How does a small helical protein hold on to a surface that is largely greasy but edged with charge? The target is a DUF3310 domain-containing protein from an unclassified Sourvirus, and its site presents leucines, alanines and aromatic rings alongside arginine and aspartate. All structures and binding effects described here are computed, and none has been measured.

Target sequence: MSEPDHDPVNHPRHYTAHPSGVEAIEVTRLLPFDIGNAVKYVWRADLKNGTQDYDKALWYLDDALAFMPGPDPRPQAFLMTYLSLGQLTRLLAKVVDHEPKPDHRIFYRHIAAGDIVRARVLVESIVGDPDA

Starting binder: MERKFMITVLEAIFDALEYVIAQPKLPEDDRKKVEKLRDFVRDVLENIDNYSNEELEKAFDEIIPQMEGLFKMILNFFKKNQQ

A model of the two together, with the target as the first chain:
């Protein structure tokens, strides 16, 4: 399977380094498939390159939410999803501490809390107001 | 560690523990273990203004391993009762 916007050599197997020194794969391997992909696309996203990465993140967040039961999926998503809570929270805390984009800090906090609804609302707001 | 990050995660942990406690088929001994951690997390959140960031991080670092220690029991419970 080929990755869209793939650099020709190694991009699909390597996640972009972050100012925290954390690699995207260190975080995404601890997350369910859909949530990990949403994180991957927010991680690479930059509005200078349009909204395409944020749009992809939204698709994965919507897919994740489609399988979550009940009107408030947060407790169930958290419990069923985040078996590596200690590693995940340590890595995401470092990411948040060094993340220059305020909206991305909000996103990562929501991911750490299993709040996929609020993570989606956050990404949707970025796409709806690209001047911000 | 950012204060808002810690509070956000602790609130999620509290909500998750409340959800587990509410399950009608949860064995009483397991429920008591979950309630003990829930009470600790609730006490931290209710008294959050009394915690410096350093004190909150210390409490956070105590809570996370306890939550992880409960995950095996919680996962097994939901596997047995996921019908």

The binder meets the site mainly with its first and third helices. Each mutant is built on, and compared with, the best design so far, called the template.

Binder E2 forms a salt bridge with target R109, V9 touches target T89 and A112, and Y19 hydrogen-bonds to target Q76. Is predicted binding lower or higher after E2D, V9Q and Y19F?

Result: Much lower. D2 keeps the bridge but sits near the like-charged target D97, Q9 brings an amide into a partly nonpolar spot, and F19 loses the hydrogen bond. Any of these may contribute.

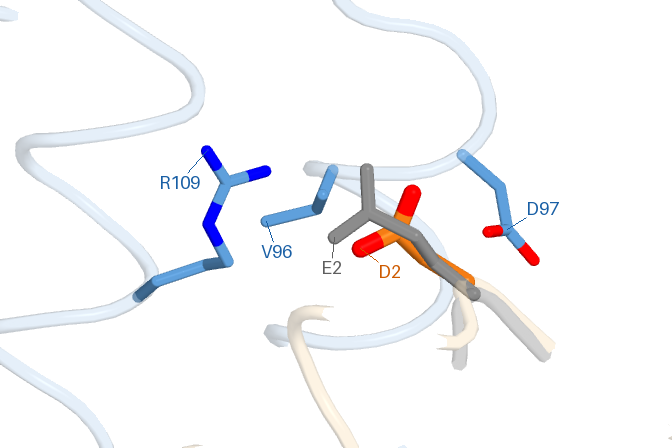
E2D beside target V96, D97 and R109, with the old side chain gray, the new one orange and target residues blue. The close-ups each come from a single predicted structure, whose polar contacts are dashed; some don't hold up in repeat predictions, and the text doesn't count them.

Binder A12 rests against target F78 and A113, and A16 against target F78 and L79. Is predicted binding gained or reduced with A12G and A16F?

Result: Gained, and this mutant becomes the template. G12 all but withdraws, while F16 spans target P75, F78 and L79. The ring probably buries more nonpolar surface, though the two mutations are not separated.

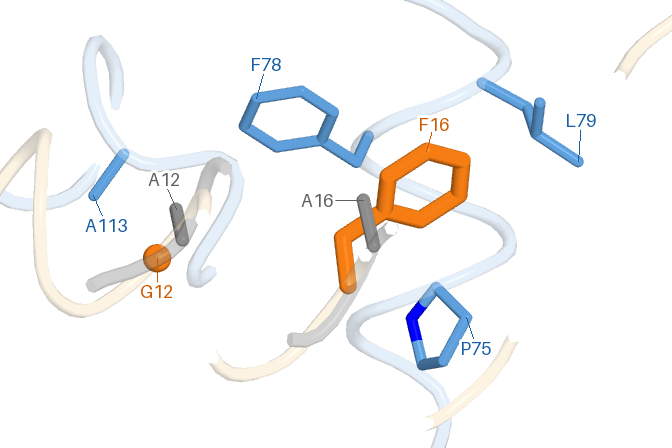
A16F and A12G with target P75, F78, L79 and A113.

Binder K4 lies against the equally positive target R109, P65 has no stable partner, and F71 touches target Y82 and L85. Are K4E, P65E and F71R a good or bad idea for predicted binding?

Result: Good idea; modelled affinity rises, and all three enter the template. E4 removes a repulsion, and R71 hydrogen-bonds to the backbone of target Y82 and L83. E65 stays off the target, but replacing proline may steady the third helix. The credit cannot be divided.

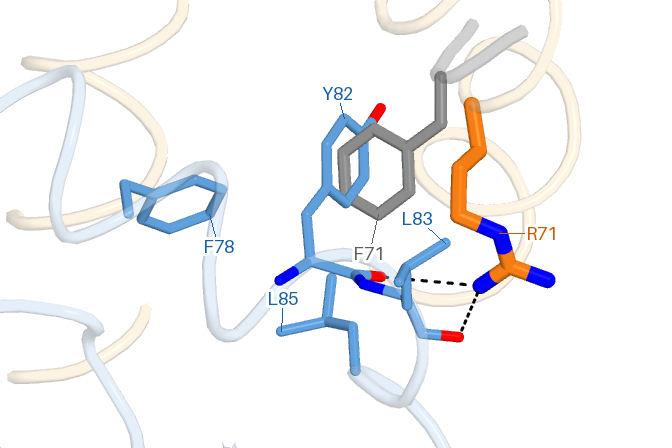
F71R with target F78, Y82, L83 and L85.

In this template, binder Y19 touches target P75 and hydrogen-bonds to Q76, while L75 covers target Y82 and L83. Do Y19A and L75D lower or raise predicted binding?

Result: They lower it, so the template stands. A19 only grazes the target and D75 has no lasting contact, probably leaving nonpolar surface uncovered.

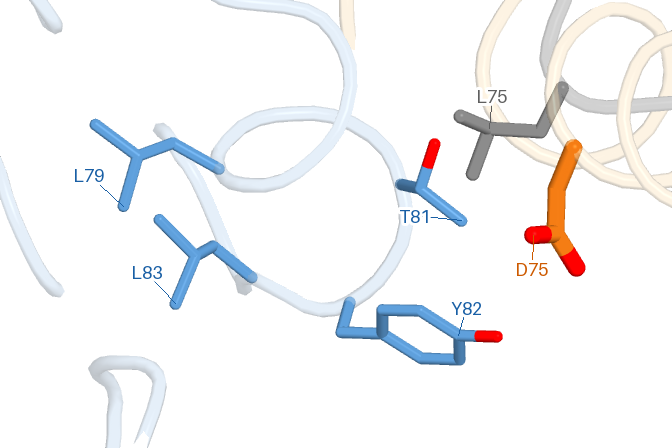
L75D with target L79, T81, Y82 and L83.

Binder E4 touches target R109, V9 target A112, and I13 target F78. Is binding expected to be gained or reduced with E4D, V9N and I13M?

Result: Sharply reduced. D4 keeps its contact, N9 hydrogen-bonds to the backbone of target A112, and M13 loses the target's ring. As with Q9, the new hydrogen bonding may not repay the cost of burying an amide.

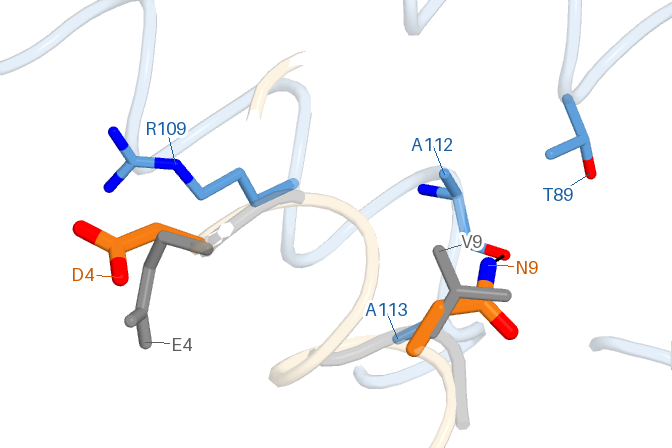
V9N and E4D with target T89, R109, A112 and A113.

Binder T8 leans on target R109, and G12 hardly reaches target F78 and A113. What about T8E with G12A: good or bad for predicted binding?

Result: Neither, really. It holds steady, and the template stays. E8 gains a salt bridge to target R109 and a hydrogen bond to H110, and A12 touches target A113. Shedding water from the charged groups may cancel the benefit.

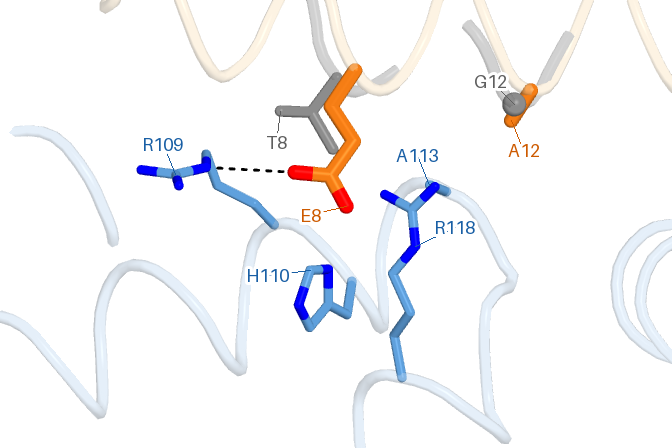
T8E and G12A with target R109, H110, A113 and R118.

Binder F5 nestles among target T89, L92, A93, V96, R109 and A112, and I74 touches target Y82. Is modelled binding lower or higher after F5D and I74L?

Result: Far lower. No reliable binding arrangement emerges, so new contacts cannot be read. A carboxylate in that largely nonpolar pocket is a likelier cause than the conservative leucine.

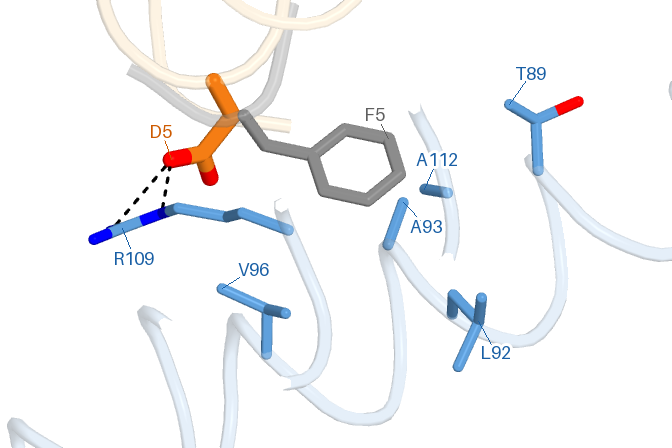
F5D with target T89, L92, A93, V96, R109 and A112.

Binder Y19 meets target P75 and Q76, I74 meets target Y82, and the binder's own F78 meets target L79. Is predicted binding gained or reduced with Y19L, I74T and F78Y?

Result: Greatly reduced. All three lose those partners, and binder F16 slips off target L79 and Y82. These nonpolar contacts seem to support one another.

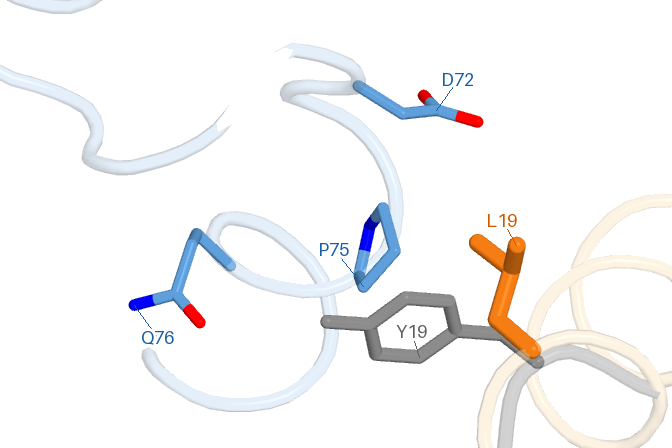
Y19L with target D72, P75 and Q76.

Binder V9 touches target A112, M67 reaches target F78, Y82 and L85, and binder F78 touches target L79. Are V9W, M67W and F78L a good or bad idea for modelled affinity?

Result: Bad idea; it drops steeply. W9 adds target T89 and L78 keeps its partner, but W67 retains only target L85. The rigid tryptophans may hold the surfaces apart.

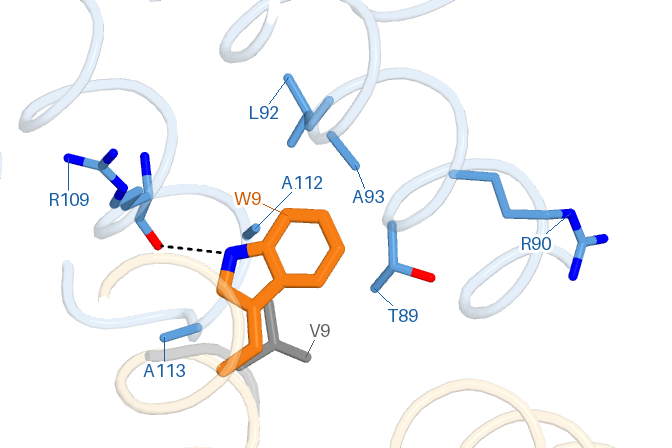
V9W with target T89, L92, A93, R109, A112 and A113.

Binder M1 touches target A93, E2 bridges to target R109, and E4 lies against that same arginine. Is predicted binding lower or higher after M1L, E2D and E4F?

Result: Much lower. All three keep their partners, so the contacts do not explain the fall. Losing a negative charge near target R109 is one possibility.

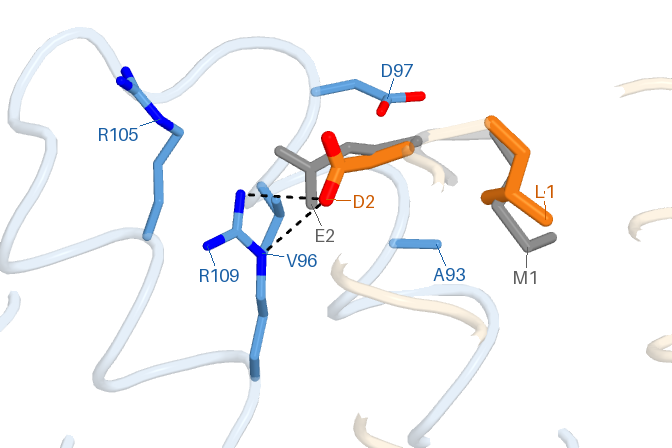
E2D and M1L with target A93, V96, D97, R105 and R109.

Binder I64 touches target L85, and E68 hydrogen-bonds to the backbone of target G86. Is computed binding gained or reduced with I64Y and E68V?

Result: Reduced. Y64 reaches target G86 and hydrogen-bonds to T89, while V68 loses its backbone bond. Binder positions 64 and 67 both leave target L85, which may outweigh the new contacts.

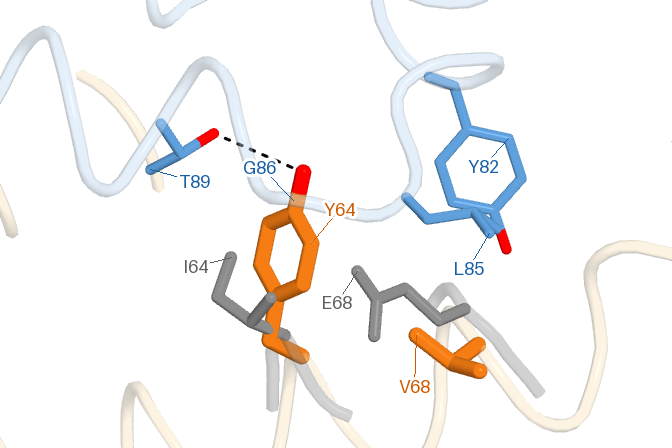
I64Y and E68V with target Y82, L85, G86 and T89.

Binder E68 bonds to the target backbone at G86, R71 does so at Y82 and L83, and Q83 just brushes target Q76. Would E68H, R71M and Q83E be good or bad for predicted binding?

Result: Bad; it drops. Those backbone bonds vanish, and E83 finds no partner. M71 still touches target Y82, but probably cannot make up for arginine's hydrogen bonds.

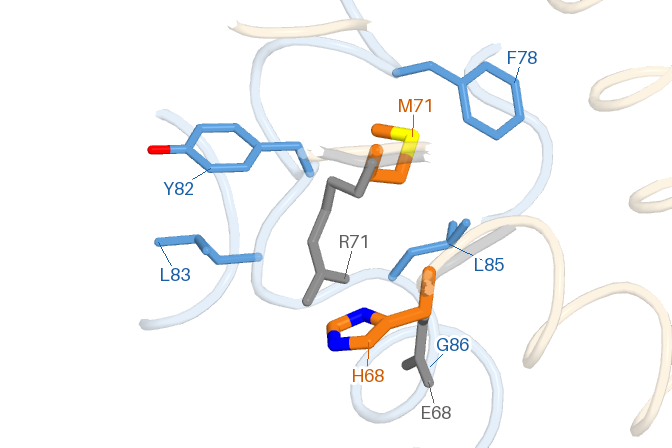
R71M and E68H with target F78, Y82, L83, L85 and G86.

Binder E2 pairs with target R109, D15 has no consistent partner, and binder F78 touches target L79. Is predicted binding lower or higher after E2R, D15Y and F78K?

Result: Lower. R2 and K78 disengage, Y15 finds target Q76, and the binder shifts, pulling I13 and F16 off target F78. Repulsion from the target's arginine and lost nonpolar contact could both contribute.

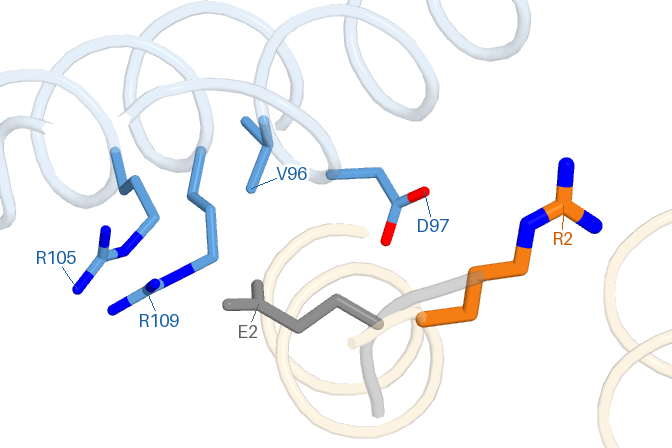
E2R with target V96, D97, R105 and R109.

Binder E2 touches target V96, D97 and R109, and E68 bonds to target G86. Is predicted binding gained or reduced with E2D and E68Q?

Result: Neither; it is essentially unchanged, and the template stays. D2 keeps the salt bridge, while Q68 loses its hydrogen bond. That bond appears dispensable, and the earlier falls involving E2D probably owe more to the accompanying mutations.

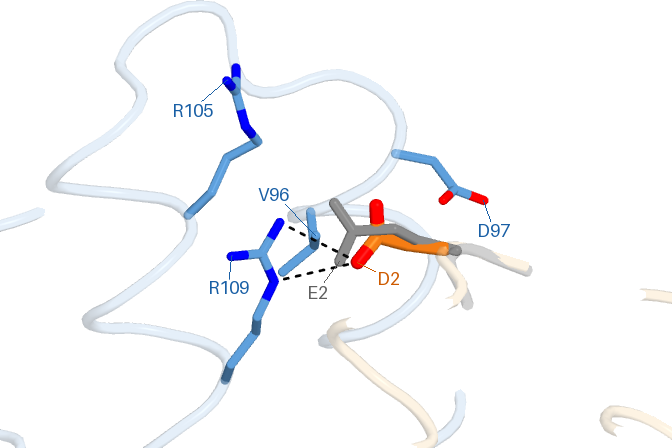
E2D with target V96, D97, R105 and R109.

Binder F5 fills its pocket, L70 skims target Y82, and I74 rests on it. Are F5Y, L70R and I74R a good or bad idea for predicted binding?

Result: Bad idea; it falls a long way. Y5 keeps the pocket contacts and adds backbone hydrogen bonds to target T89 and A93. Neither arginine engages, and binder F16 leaves target Y82. The uncovered tyrosine or the buried hydroxyl could be responsible.

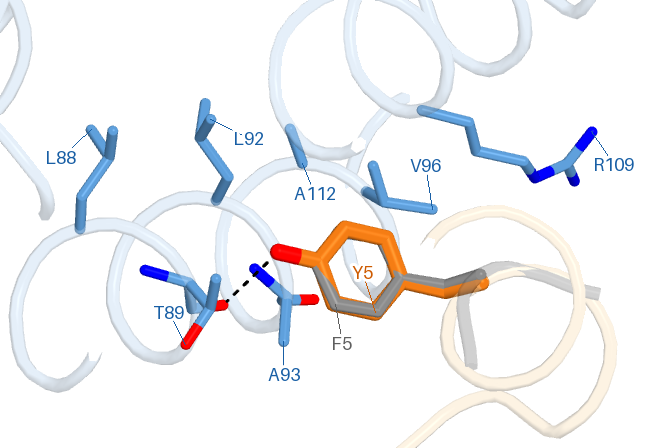
F5Y with target L88, T89, L92, A93, V96, R109 and A112.

Binder E2 bridges to target R109, and F16 now spans target P75, F78, L79 and Y82. Is modelled binding lower or higher after E2Y and F16M?

Result: Far lower. Y2 trades the bridge for contact with target A93, and M16 keeps only target L79. Neighbouring contacts loosen too, suggesting that the ring organizes this patch.

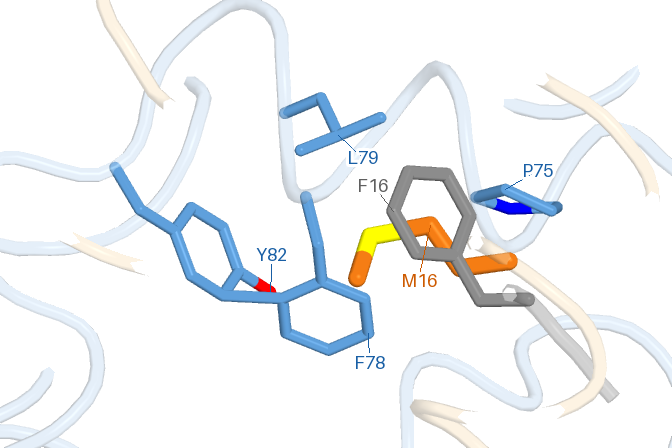
F16M with target P75, F78, L79 and Y82.

Binder M67 touches target F78, Y82 and L85, R71 bonds to the target backbone, and Q82 has no stable contact. Is predicted binding gained or reduced with M67L, R71K and Q82L?

Result: Reduced. L67 and K71 keep much the same partners and L82 gains none, so the contacts leave the loss largely unexplained. Lysine may simply bond less effectively than arginine's broad guanidinium.

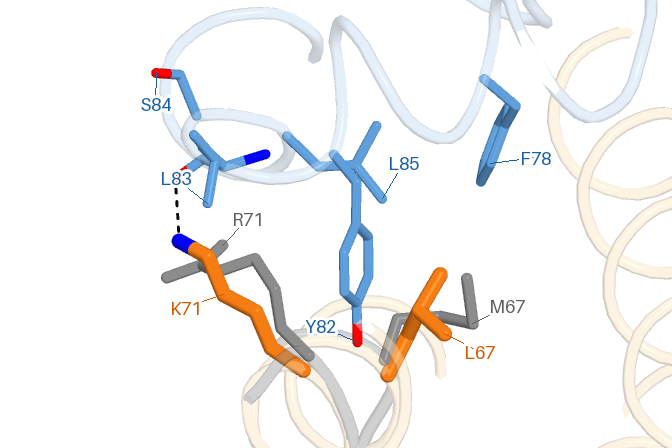
M67L and R71K with target F78, Y82, L83, S84 and L85.

The best design is therefore the third mutant, carrying K4E, A12G, A16F, P65E and F71R. It is predicted to bind far better than the start, with a confidently modelled interface.

Final binder: MEREFMITVLEGIFDFLEYVIAQPKLPEDDRKKVEKLRDFVRDVLENIDNYSNEELEKAFDEIIEQMEGLRKMILNFFKKNQQ

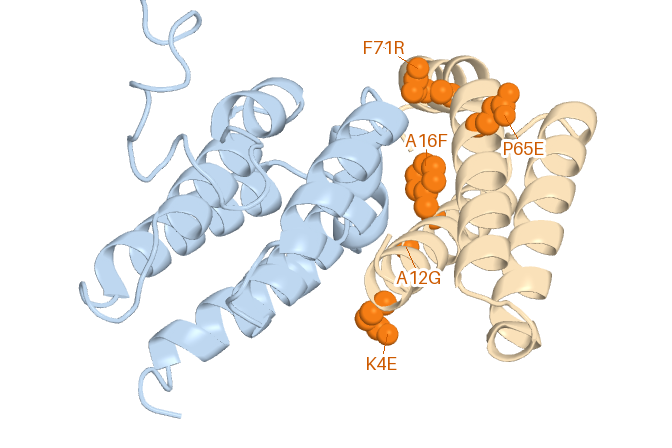
The final complex, with the target pale blue, the binder pale orange and side chains that differ from the start as orange spheres.

So what does this target want? Because the mutations come in groups, each preference is an inference. The predictions favor two aromatic anchors on the binder: F5 in the pocket around target L92 and V96, and F16 across target P75, F78, L79 and Y82. Around them, they favor a compact V9, nonpolar I13, I64, M67, I74, L75 and F78, and Y19 at the edge.

They also favor acidic side chains at binder positions 2 and 4, facing target R109, and arginine at 71 to bond with the target backbone. Binder positions 8, 12 and 68 appear more forgiving. The changes to avoid are charged or polar groups at the nonpolar contacts, tryptophans at 9 and 67, and positive charge beside the target's arginine. Extra hydrogen bonds alone do not reliably improve predicted binding.